A tryptophan in a loop, directly after two acidic residues, marked the binding site on this bacterial Knr4/Smi1-like domain-containing protein. The site also took in a glycine-rich loop and helices lined with carboxylates.

Target sequence: MNGRINDLMTRLGDKGSFTKVAPTQEMLAEVEEKLGFIVPEQFLEYLNIYSHGGIGFEILGVGFDGSISFLEETLEYREDGLPDSLLVIENCDEWLYCIDVNTGEVVSWSIDEDPRVEYACFDDYLVDRLNDAIENL

Starting minibinder, 73 residues: DPKRPKYASNREFLQYLAARLFVRARAGDPKQAKRYLKQMQRVVAISPELADLFEEIVAEIDGEGFLEPVLAQ

This is the structural model for those sequences.
Amino acid sequence: MNGRINDLMTRLGDKGSFTKVAPTQEMLAEVEEKLGFIVPEQFLEYLNIYSHGGIGFEILGVGFDGSISFLEETLEYREDGLPDSLLVIENCDEWLYCIDVNTGEVVSWSIDEDPRVEYACFDDYLVDRLNDAIENL
Amino acid sequence: DPKRPKYASNREFLQYLAARLFVRARAGDPKQAKRYLKQMQRVVAISPELADLFEEIVAEIDGEGFLEPVLAQ
Repeated sequence: MNGRINDLMTRLGDKGSFTKVAPTQEMLAEVEEKLGFIVPEQFLEYLNIYSHGGIGFEILGVGFDGSISFLEETLEYREDGLPDSLLVIENCDEWLYCIDVNTGEVVSWSIDEDPRVEYACFDDYLVDRLNDAIENL
Repeated sequence: DPKRPKYASNREFLQYLAARLFVRARAGDPKQAKRYLKQMQRVVAISPELADLFEEIVAEIDGEGFLEPVLAQ
């Protein structure tokens, strides 16, 4: 895990609410079967420690009931035209943040629009997201 | 620069999602309203102290006649 993410998560402390339910190998196999790609490495590292949650935001992970929220949301938005290479990681109401699995970039996407690159990788997205959360405390 | 929503707590986030749900339900878009409801359920799952607030919101959704159309999506 990126040392800066570790520092920011420490500063967030117990104010963030995360399930901390790591995906099982069975869940990861289901994701690959249904989406056609594997979970990107940086996102998997995050999921293994924190999984689903945030404070005033929601990074999609694995729920306490075993639900795979990033899989469910990705499949749902594919019905609305989400490109097949995008993995949904956060719903920001007017847009989604997604990982483009072909490039490793994090993009913003809205129904009927083209994706727009916002971050070079998941770790950069997470650093920015955590900085926002800390600034709002 | 696109601006993502910023909330200081999961309570504020839940209240925002509820407001958005009512806007979409009143506009005759129960599919989008259901997406907000699903997101609210996930927020309550990680913040169980919000369960009473969530039940009050569900009662309001039901009282306005939106709950059945939203759940049918």

The binder met the target with its N-terminal loop and first two helices. Each candidate was made from the running best and compared with it, and all changes were in the binder. The structures were modelled, and the effects on binding were estimates never tested by experiment.

## Candidate 1

With p.Asp1Pro + p.Tyr36Leu, predicted affinity rose. The binder's terminal aspartate had no stable partner, whereas proline lay against target Trp95, Ser108 and Glu118. Shedding a carboxylate beside an acidic surface may have helped. In helix 2, leucine still touched target Asp93 but gave up the tyrosine's hydrogen bond. Neither change was tested alone, and both were carried forward.

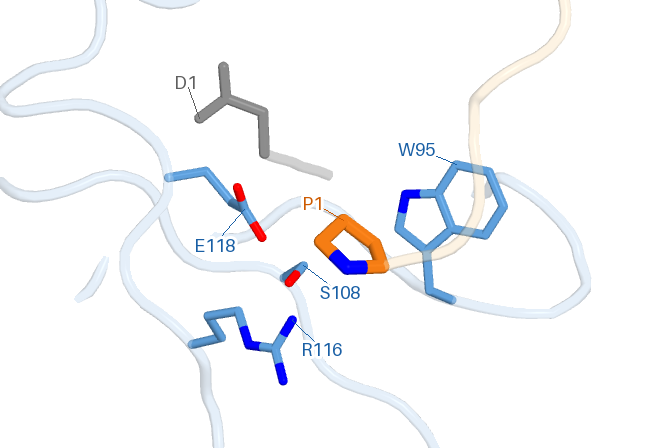
The p.Asp1Pro change, with the old binder laid onto the new pose, the old side chain gray, the new one orange, and target Trp95, Ser108, Arg116 and Glu118 blue. These views use one predicted model apiece and draw its polar contacts as dashes; the text follows the consensus of the predictions, so the two can differ.

## Candidate 2

The pair p.Arg20Tyr + p.Ile46Leu scored far below the running best. Arg20, in binder helix 1, had formed salt bridges with target Asp93 and Glu94, while Ile46 in helix 2 had rested against target Ser17 and Gly53. The variant could not be placed reliably, so its contacts were unknown, though tyrosine could not have replaced the positive charge.

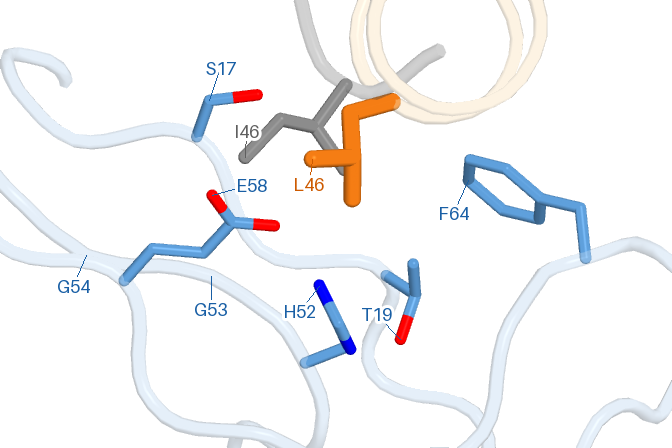
The p.Ile46Leu change near target Ser17, Thr19 and Gly53.

## Candidate 3

Predicted binding was reduced by p.Phe13Tyr + p.Ser47Thr. In helix 1, tyrosine covered target Gly56, Phe57 and Glu58 just as phenylalanine had. Threonine, in a binder loop, only grazed target Ser17, like the serine before it. Burying the tyrosine hydroxyl may have carried a cost, but such similar contacts did not explain the result.

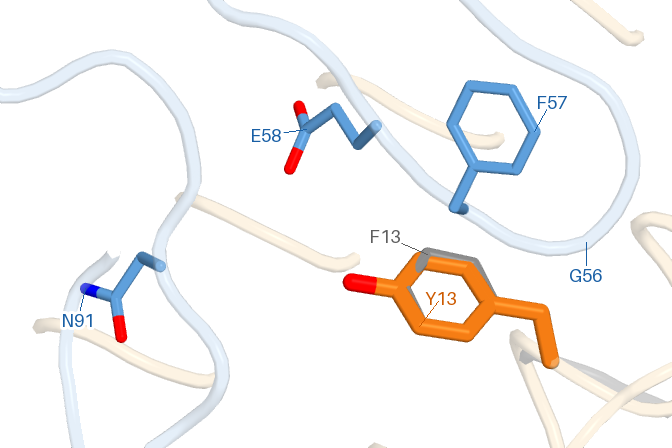
The p.Phe13Tyr change beside target Gly56, Phe57, Glu58 and Asn91.

## Candidate 4

Computed binding went down sharply with p.Arg35Leu + p.Ile46Gln. Arg35, in binder helix 2, had bridged target Glu76 and Asp80 and leaned on Tyr77. Leucine removed that charge, while glutamine put a polar group where isoleucine had met target Ser17 and Gly53. Either could have mattered, and no dependable model of the complex emerged.

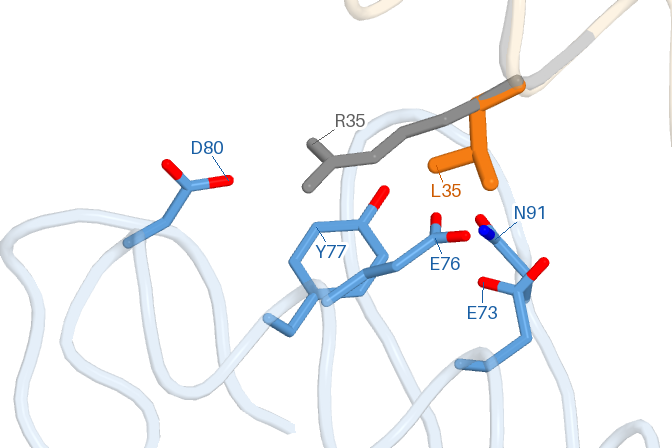
The p.Arg35Leu change, with the variant laid onto the earlier pose, near target Glu76, Tyr77 and Asp80.

## Candidate 5

The variant p.Phe13Tyr + p.Arg20Asn was expected to be a weaker binder. Tyrosine again kept the ring's contacts with target Gly56, Phe57 and Glu58. Asparagine hydrogen-bonded to target Asp93, but the arginine's salt bridges to Asp93 and Glu94 were gone. A short, neutral amide was plausibly a poorer partner for adjacent carboxylates.

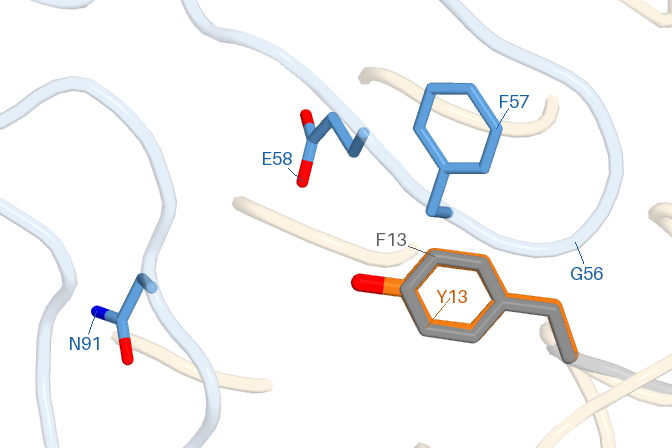
Target Gly56, Phe57, Glu58 and Asn91 around p.Phe13Tyr.

## Candidate 6

After p.Pro1Trp + p.Asn10Ile, predicted affinity fell steeply. Despite its size, tryptophan only brushed target Glu118 and lost the proline's contacts with Trp95 and Ser108. Asn10, in binder helix 1, had hydrogen-bonded to the backbone of target Gly54 and Gly56. Glycine leaves backbone accessible to an amide, and the isoleucine side chain, unable to form such bonds, merely skimmed target Ser17 and Gly56.

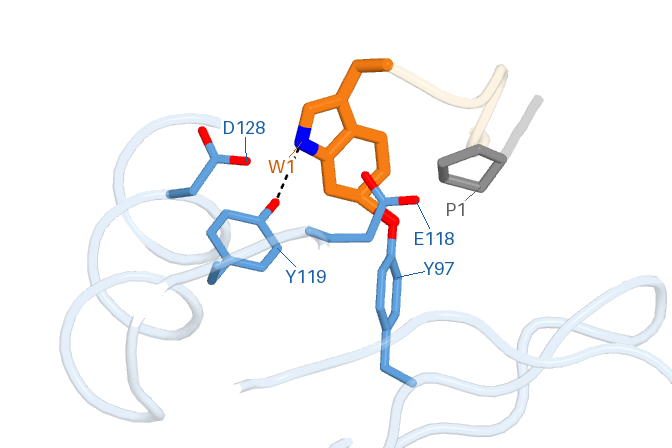
The p.Pro1Trp change, with the old binder laid onto the new pose, near target Tyr97, Glu118 and Tyr119.

## Candidate 7

Combining p.Pro5Tyr + p.Gln39His greatly reduced predicted binding. The loop proline had lightly touched target Trp95 and Arg129, and tyrosine found no lasting partner. In helix 2, histidine kept the glutamine's hydrogen bond to target Glu58 but lost the one to the Asn91 backbone, perhaps because a rigid ring could not satisfy both. Binder Arg20 also lost its salt bridge to target Glu94.

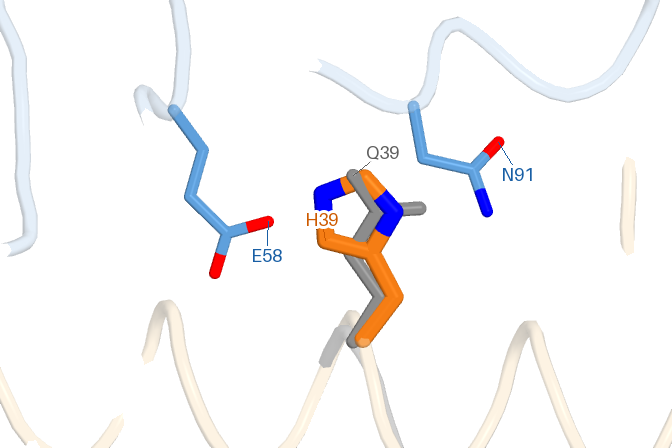
The p.Gln39His change beside target Glu58 and Asn91.

## Candidate 8

With p.Gln32Thr + p.Gln39Ile, the design scored below the running best. Both helix 2 glutamines had made hydrogen bonds, Gln32 to target Tyr77 and Asp93, and Gln39 to target Glu58 and Asn91. Threonine made no consistent contact, and isoleucine simply rested against Asn91. These shorter, branched side chains probably left polar target groups without partners.

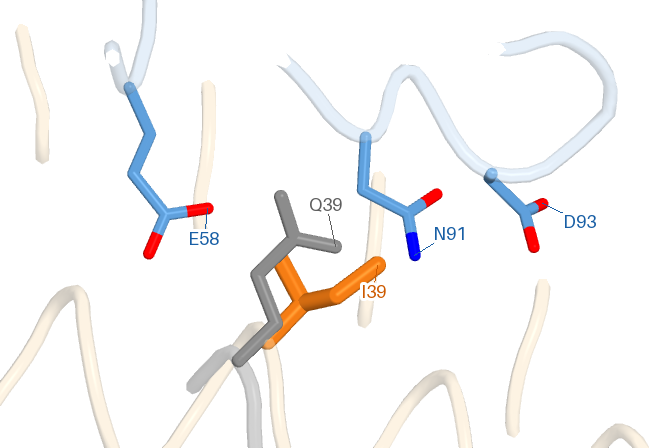
The p.Gln39Ile change near target Glu58, Asn91 and Asp93.

## Candidate 9

Predicted binding was essentially unchanged by p.Lys3Ile + p.Gln32Phe. The loop lysine had only grazed target Trp95, so little was lost when isoleucine made no regular contact. Phenylalanine traded hydrogen bonds with target Tyr77 and Asp93 for nonpolar contact with Tyr77 and Ile111, possibly an even exchange. Neither change was kept.

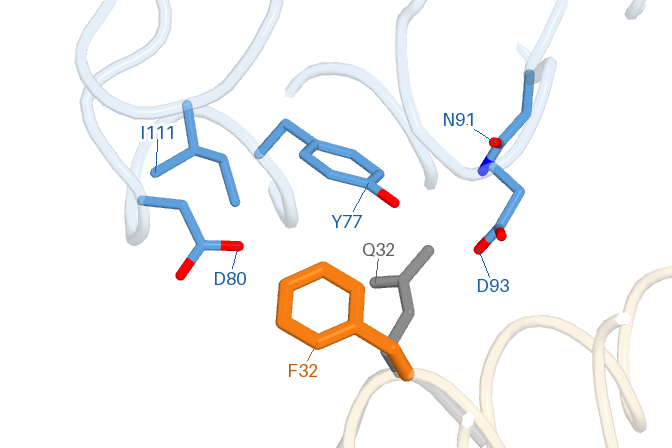
The p.Gln32Phe change among target Tyr77, Asp93 and Ile111.

## Candidate 10

For p.Ala8Asn + p.Arg42His, computed binding went down by a wide margin. Arg42, in binder helix 2, had formed salt bridges with target Glu58 and Glu73, whereas the shorter, mostly neutral histidine only hydrogen-bonded to Glu58. Binder Lys38 lost its bridge to target Glu76 as well. The loop asparagine gained a hydrogen bond to the backbone of target Asn136, apparently too little to compensate.

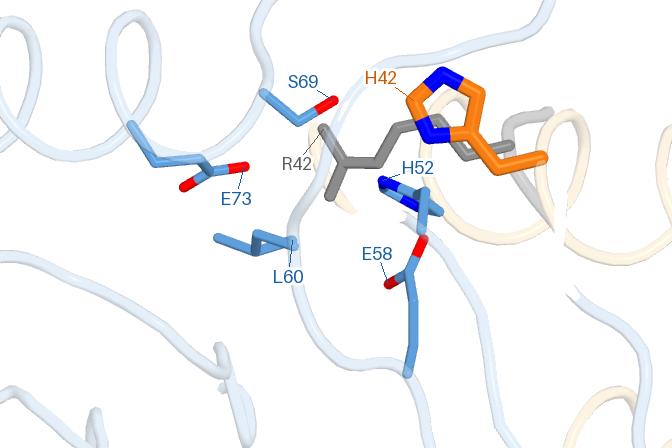
The p.Arg42His change near target His52, Glu58 and Glu73.

## Candidate 11

The variant p.Arg4Pro + p.Tyr7Leu was expected to be a stronger binder. In the binder's N-terminal loop, Arg4 had paired with target Asp128 and Asp132 but sat close to the like-charged Arg129. Proline nestled against target Trp95, Tyr97 and Arg129, and binder Lys3 picked up a salt bridge to Asp128. Leucine touched target Gly56 as tyrosine had. Less repulsion and a stiffer loop may have contributed, although the changes were not separated. Both were carried forward in the new running best.

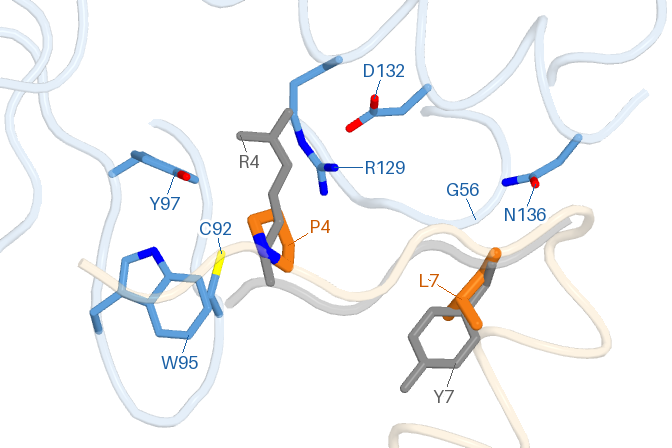
The p.Arg4Pro + p.Tyr7Leu changes with target Gly56, Trp95, Tyr97 and Arg129.

## Candidate 12

Predicted affinity fell heavily with p.Phe13Ile + p.Ala45Arg. Binder Phe13 had spanned target Gly56, Phe57 and Glu58, while Ala45 in helix 2 had scarcely reached target Phe64. A branched side chain may have been a poor substitute for the flat ring, but the variant's placement was too uncertain to show this or to exclude an effect of the arginine.

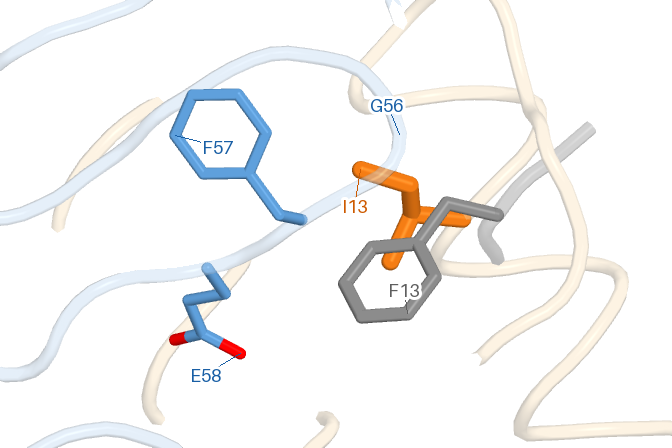
The p.Phe13Ile change beside target Gly56, Phe57 and Glu58.

## Candidate 13

The pair p.Lys3Val + p.Arg20Ala reduced predicted binding. Lysine had formed salt bridges with target Asp128 and Asp132, and arginine with Asp93 and Glu94. Valine and alanine made only glancing contact, with target Trp95 and Asp93 respectively, and binder Pro1 and Pro4 lost some packing. Removing positive charge from both acidic patches was a likely cause.

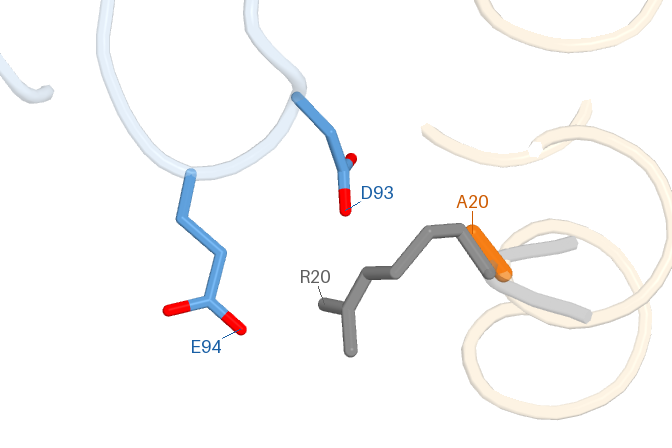
The p.Arg20Ala change opposite target Asp93 and Glu94.

## Candidate 14

Carrying p.Ala8Glu + p.Gln39Tyr, this candidate scored far below the running best. The alanine had touched target Asn136, and the glutamine had linked target Glu58 and Asn91. No trustworthy arrangement was obtained for the variant. Added negative charge near an acidic surface and a bulky ring in the glutamine's place were both possible reasons.

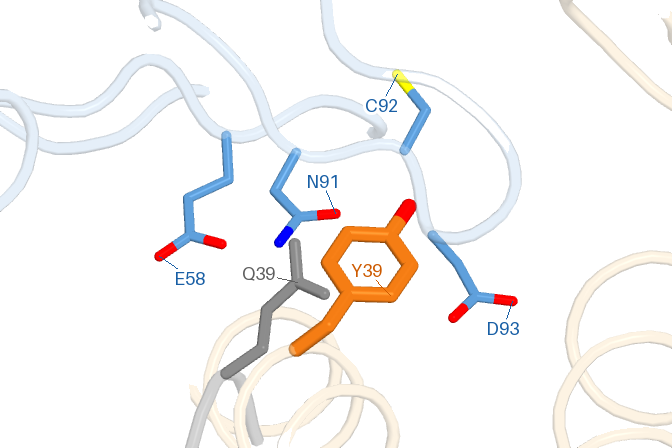
The p.Gln39Tyr change near target Glu58, Asn91, Cys92 and Asp93.

## Candidate 15

With p.Asn10Ile + p.Gln39Asn, computed binding went far down. Isoleucine made a main-chain hydrogen bond to target Ile55, but the asparagine's bonds to Gly54 and Gly56 disappeared. At binder position 39, asparagine retained the amide yet hardly reached target Glu58, Glu73 and Asn91. Being one methylene shorter than glutamine seemed enough to break its hydrogen bonds.

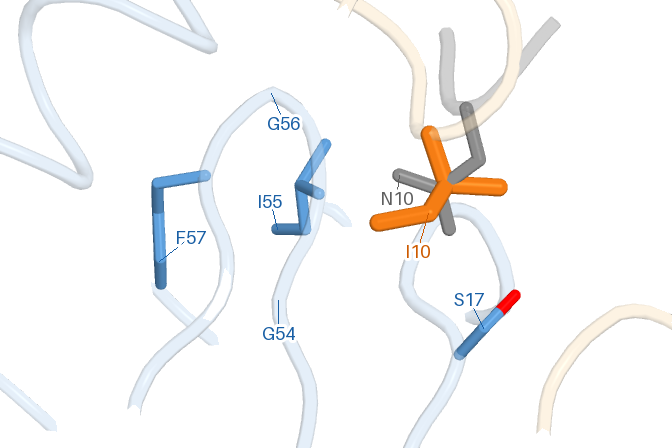
The p.Asn10Ile change along target Gly54, Ile55 and Gly56.

## Candidate 16

A much weaker binder was expected from p.Leu7Gln + p.Phe13Ser. Both original side chains had lain against target Gly56, with the phenylalanine extending over Phe57 and Glu58. The polar replacements presumably stripped this loop of its nonpolar cover, although the variant could not be positioned with confidence.

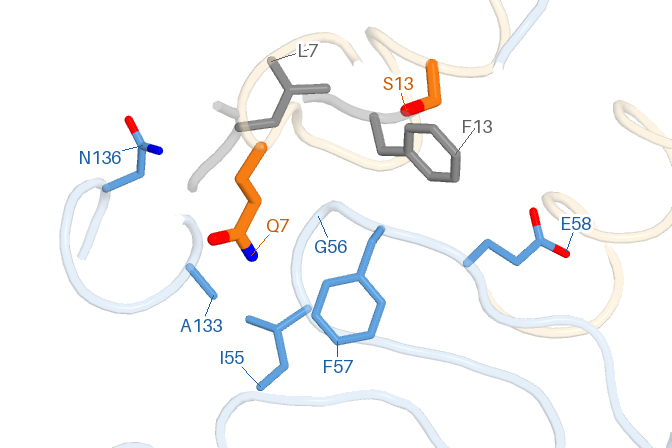
The p.Leu7Gln + p.Phe13Ser changes near target Gly56, Phe57, Glu58 and Asn136.

## Candidate 17

The changes p.Phe13Asp + p.Gln39Thr strongly reduced predicted binding. Aspartate kept only the ring's contact with target Gly56 and brought a negative charge near Glu58, which probably repelled it. Threonine lost the glutamine's hydrogen bonds to target Glu58 and Asn91. Binder Asn10 also let go of the backbone of target Gly54.

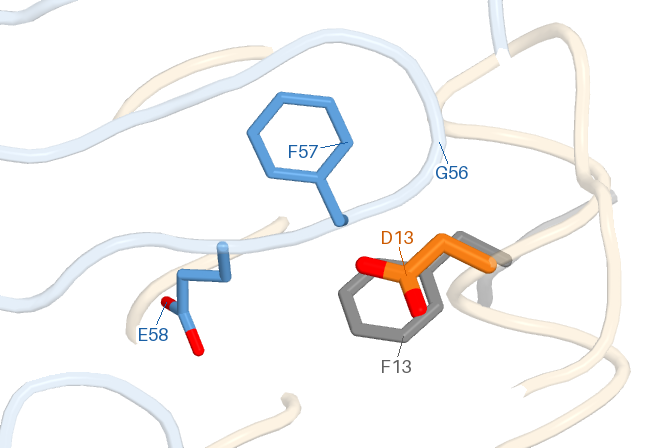
Target Gly56, Phe57 and Glu58 around p.Phe13Asp.

## Candidate 18

With p.Lys6Arg + p.Gln39Arg, predicted affinity fell. In the binder loop, Arg6 formed salt bridges with target Asp132 and Glu135, while the backbone bond to Asn136 was lost. Binder Arg39 paired with target Glu58 and hydrogen-bonded to Asn91. These contacts looked favorable and did not readily explain the decline, though binder Arg42 no longer lay against Glu58, hinting at competition between the arginines.

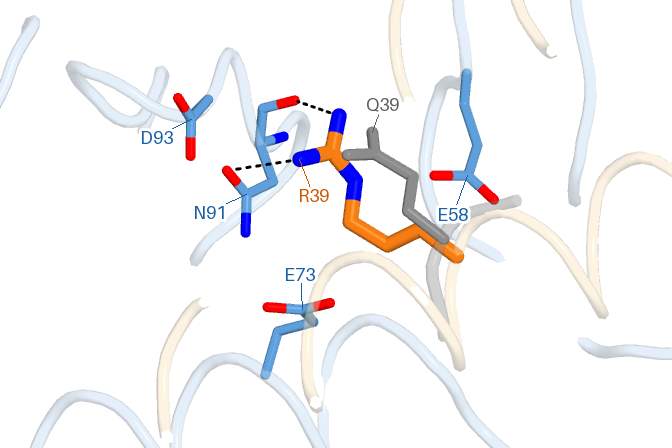
The p.Gln39Arg change among target Glu58, Glu73 and Asn91.

## Candidate 19

The pair p.Leu7Val + p.Ala45Pro scored below the running best. Valine still met target Gly56 and added a backbone hydrogen bond to Asn136, and proline made fuller contact with target Phe64 than alanine had. However, binder Pro1, Lys3 and Pro4 lost contacts with target Arg116, Asp128 and Tyr97 respectively. A shifted N-terminal loop, or strain from proline in helix 2, may have outweighed the gains.

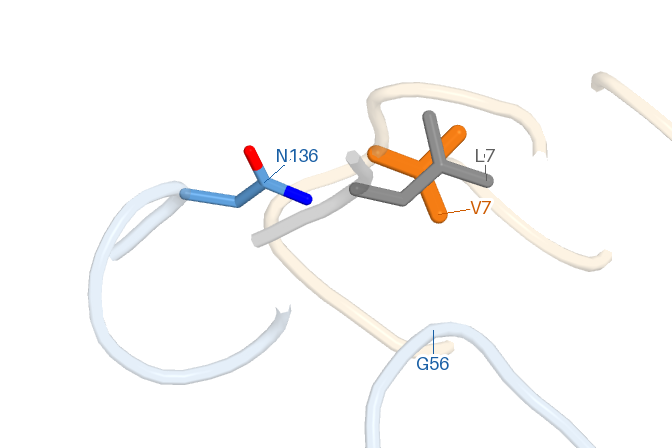
The p.Leu7Val change near target Gly56 and Asn136.

## The overall best

Candidate 11 led the series, carrying p.Asp1Pro + p.Arg4Pro + p.Tyr7Leu + p.Tyr36Leu. Its predicted binding was far better than that of the starting design, and its interface was modelled with confidence.

Final sequence: PPKPPKLASNREFLQYLAARLFVRARAGDPKQAKRLLKQMQRVVAISPELADLFEEIVAEIDGEGFLEPVLAQ

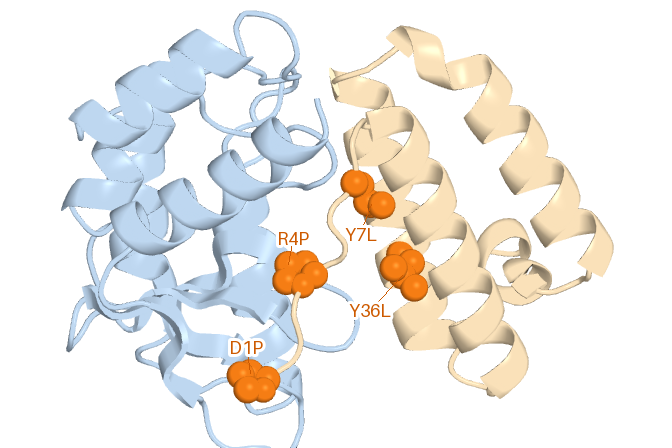
The whole final complex, with the target pale blue, the binder pale orange and the side chains that differ from the start as orange spheres.

## What the predictions favored

Because changes came in pairs, preferences at single positions remained inferences. The predictions favored long, positive side chains facing the target's carboxylates: binder Lys3 at target Asp128 and Asp132, Arg20 at Asp93 and Glu94, Arg35 at Glu76 and Asp80, and Arg42 at Glu58 and Glu73. They also favored compact nonpolar residues, with binder Pro1 and Pro4 on the surface around target Trp95 and Glu118, and leucines at binder positions 7 and 36.

The target's glycine-rich loop was best matched by the plain aromatic ring of binder Phe13 and the backbone-binding amide of Asn10. Binder Gln39 had the length and polarity to link target Glu58 with the Asn91 backbone. Binder position 32 appeared more tolerant, accepting glutamine or phenylalanine.

The predictions argued against replacing binder Asn10, Phe13 or Gln39, since every candidate that did so scored lower, even with close relatives such as Tyr13 or Asn39. They likewise disfavored neutralizing the bridging arginines and adding acidic residues opposite this already acidic site.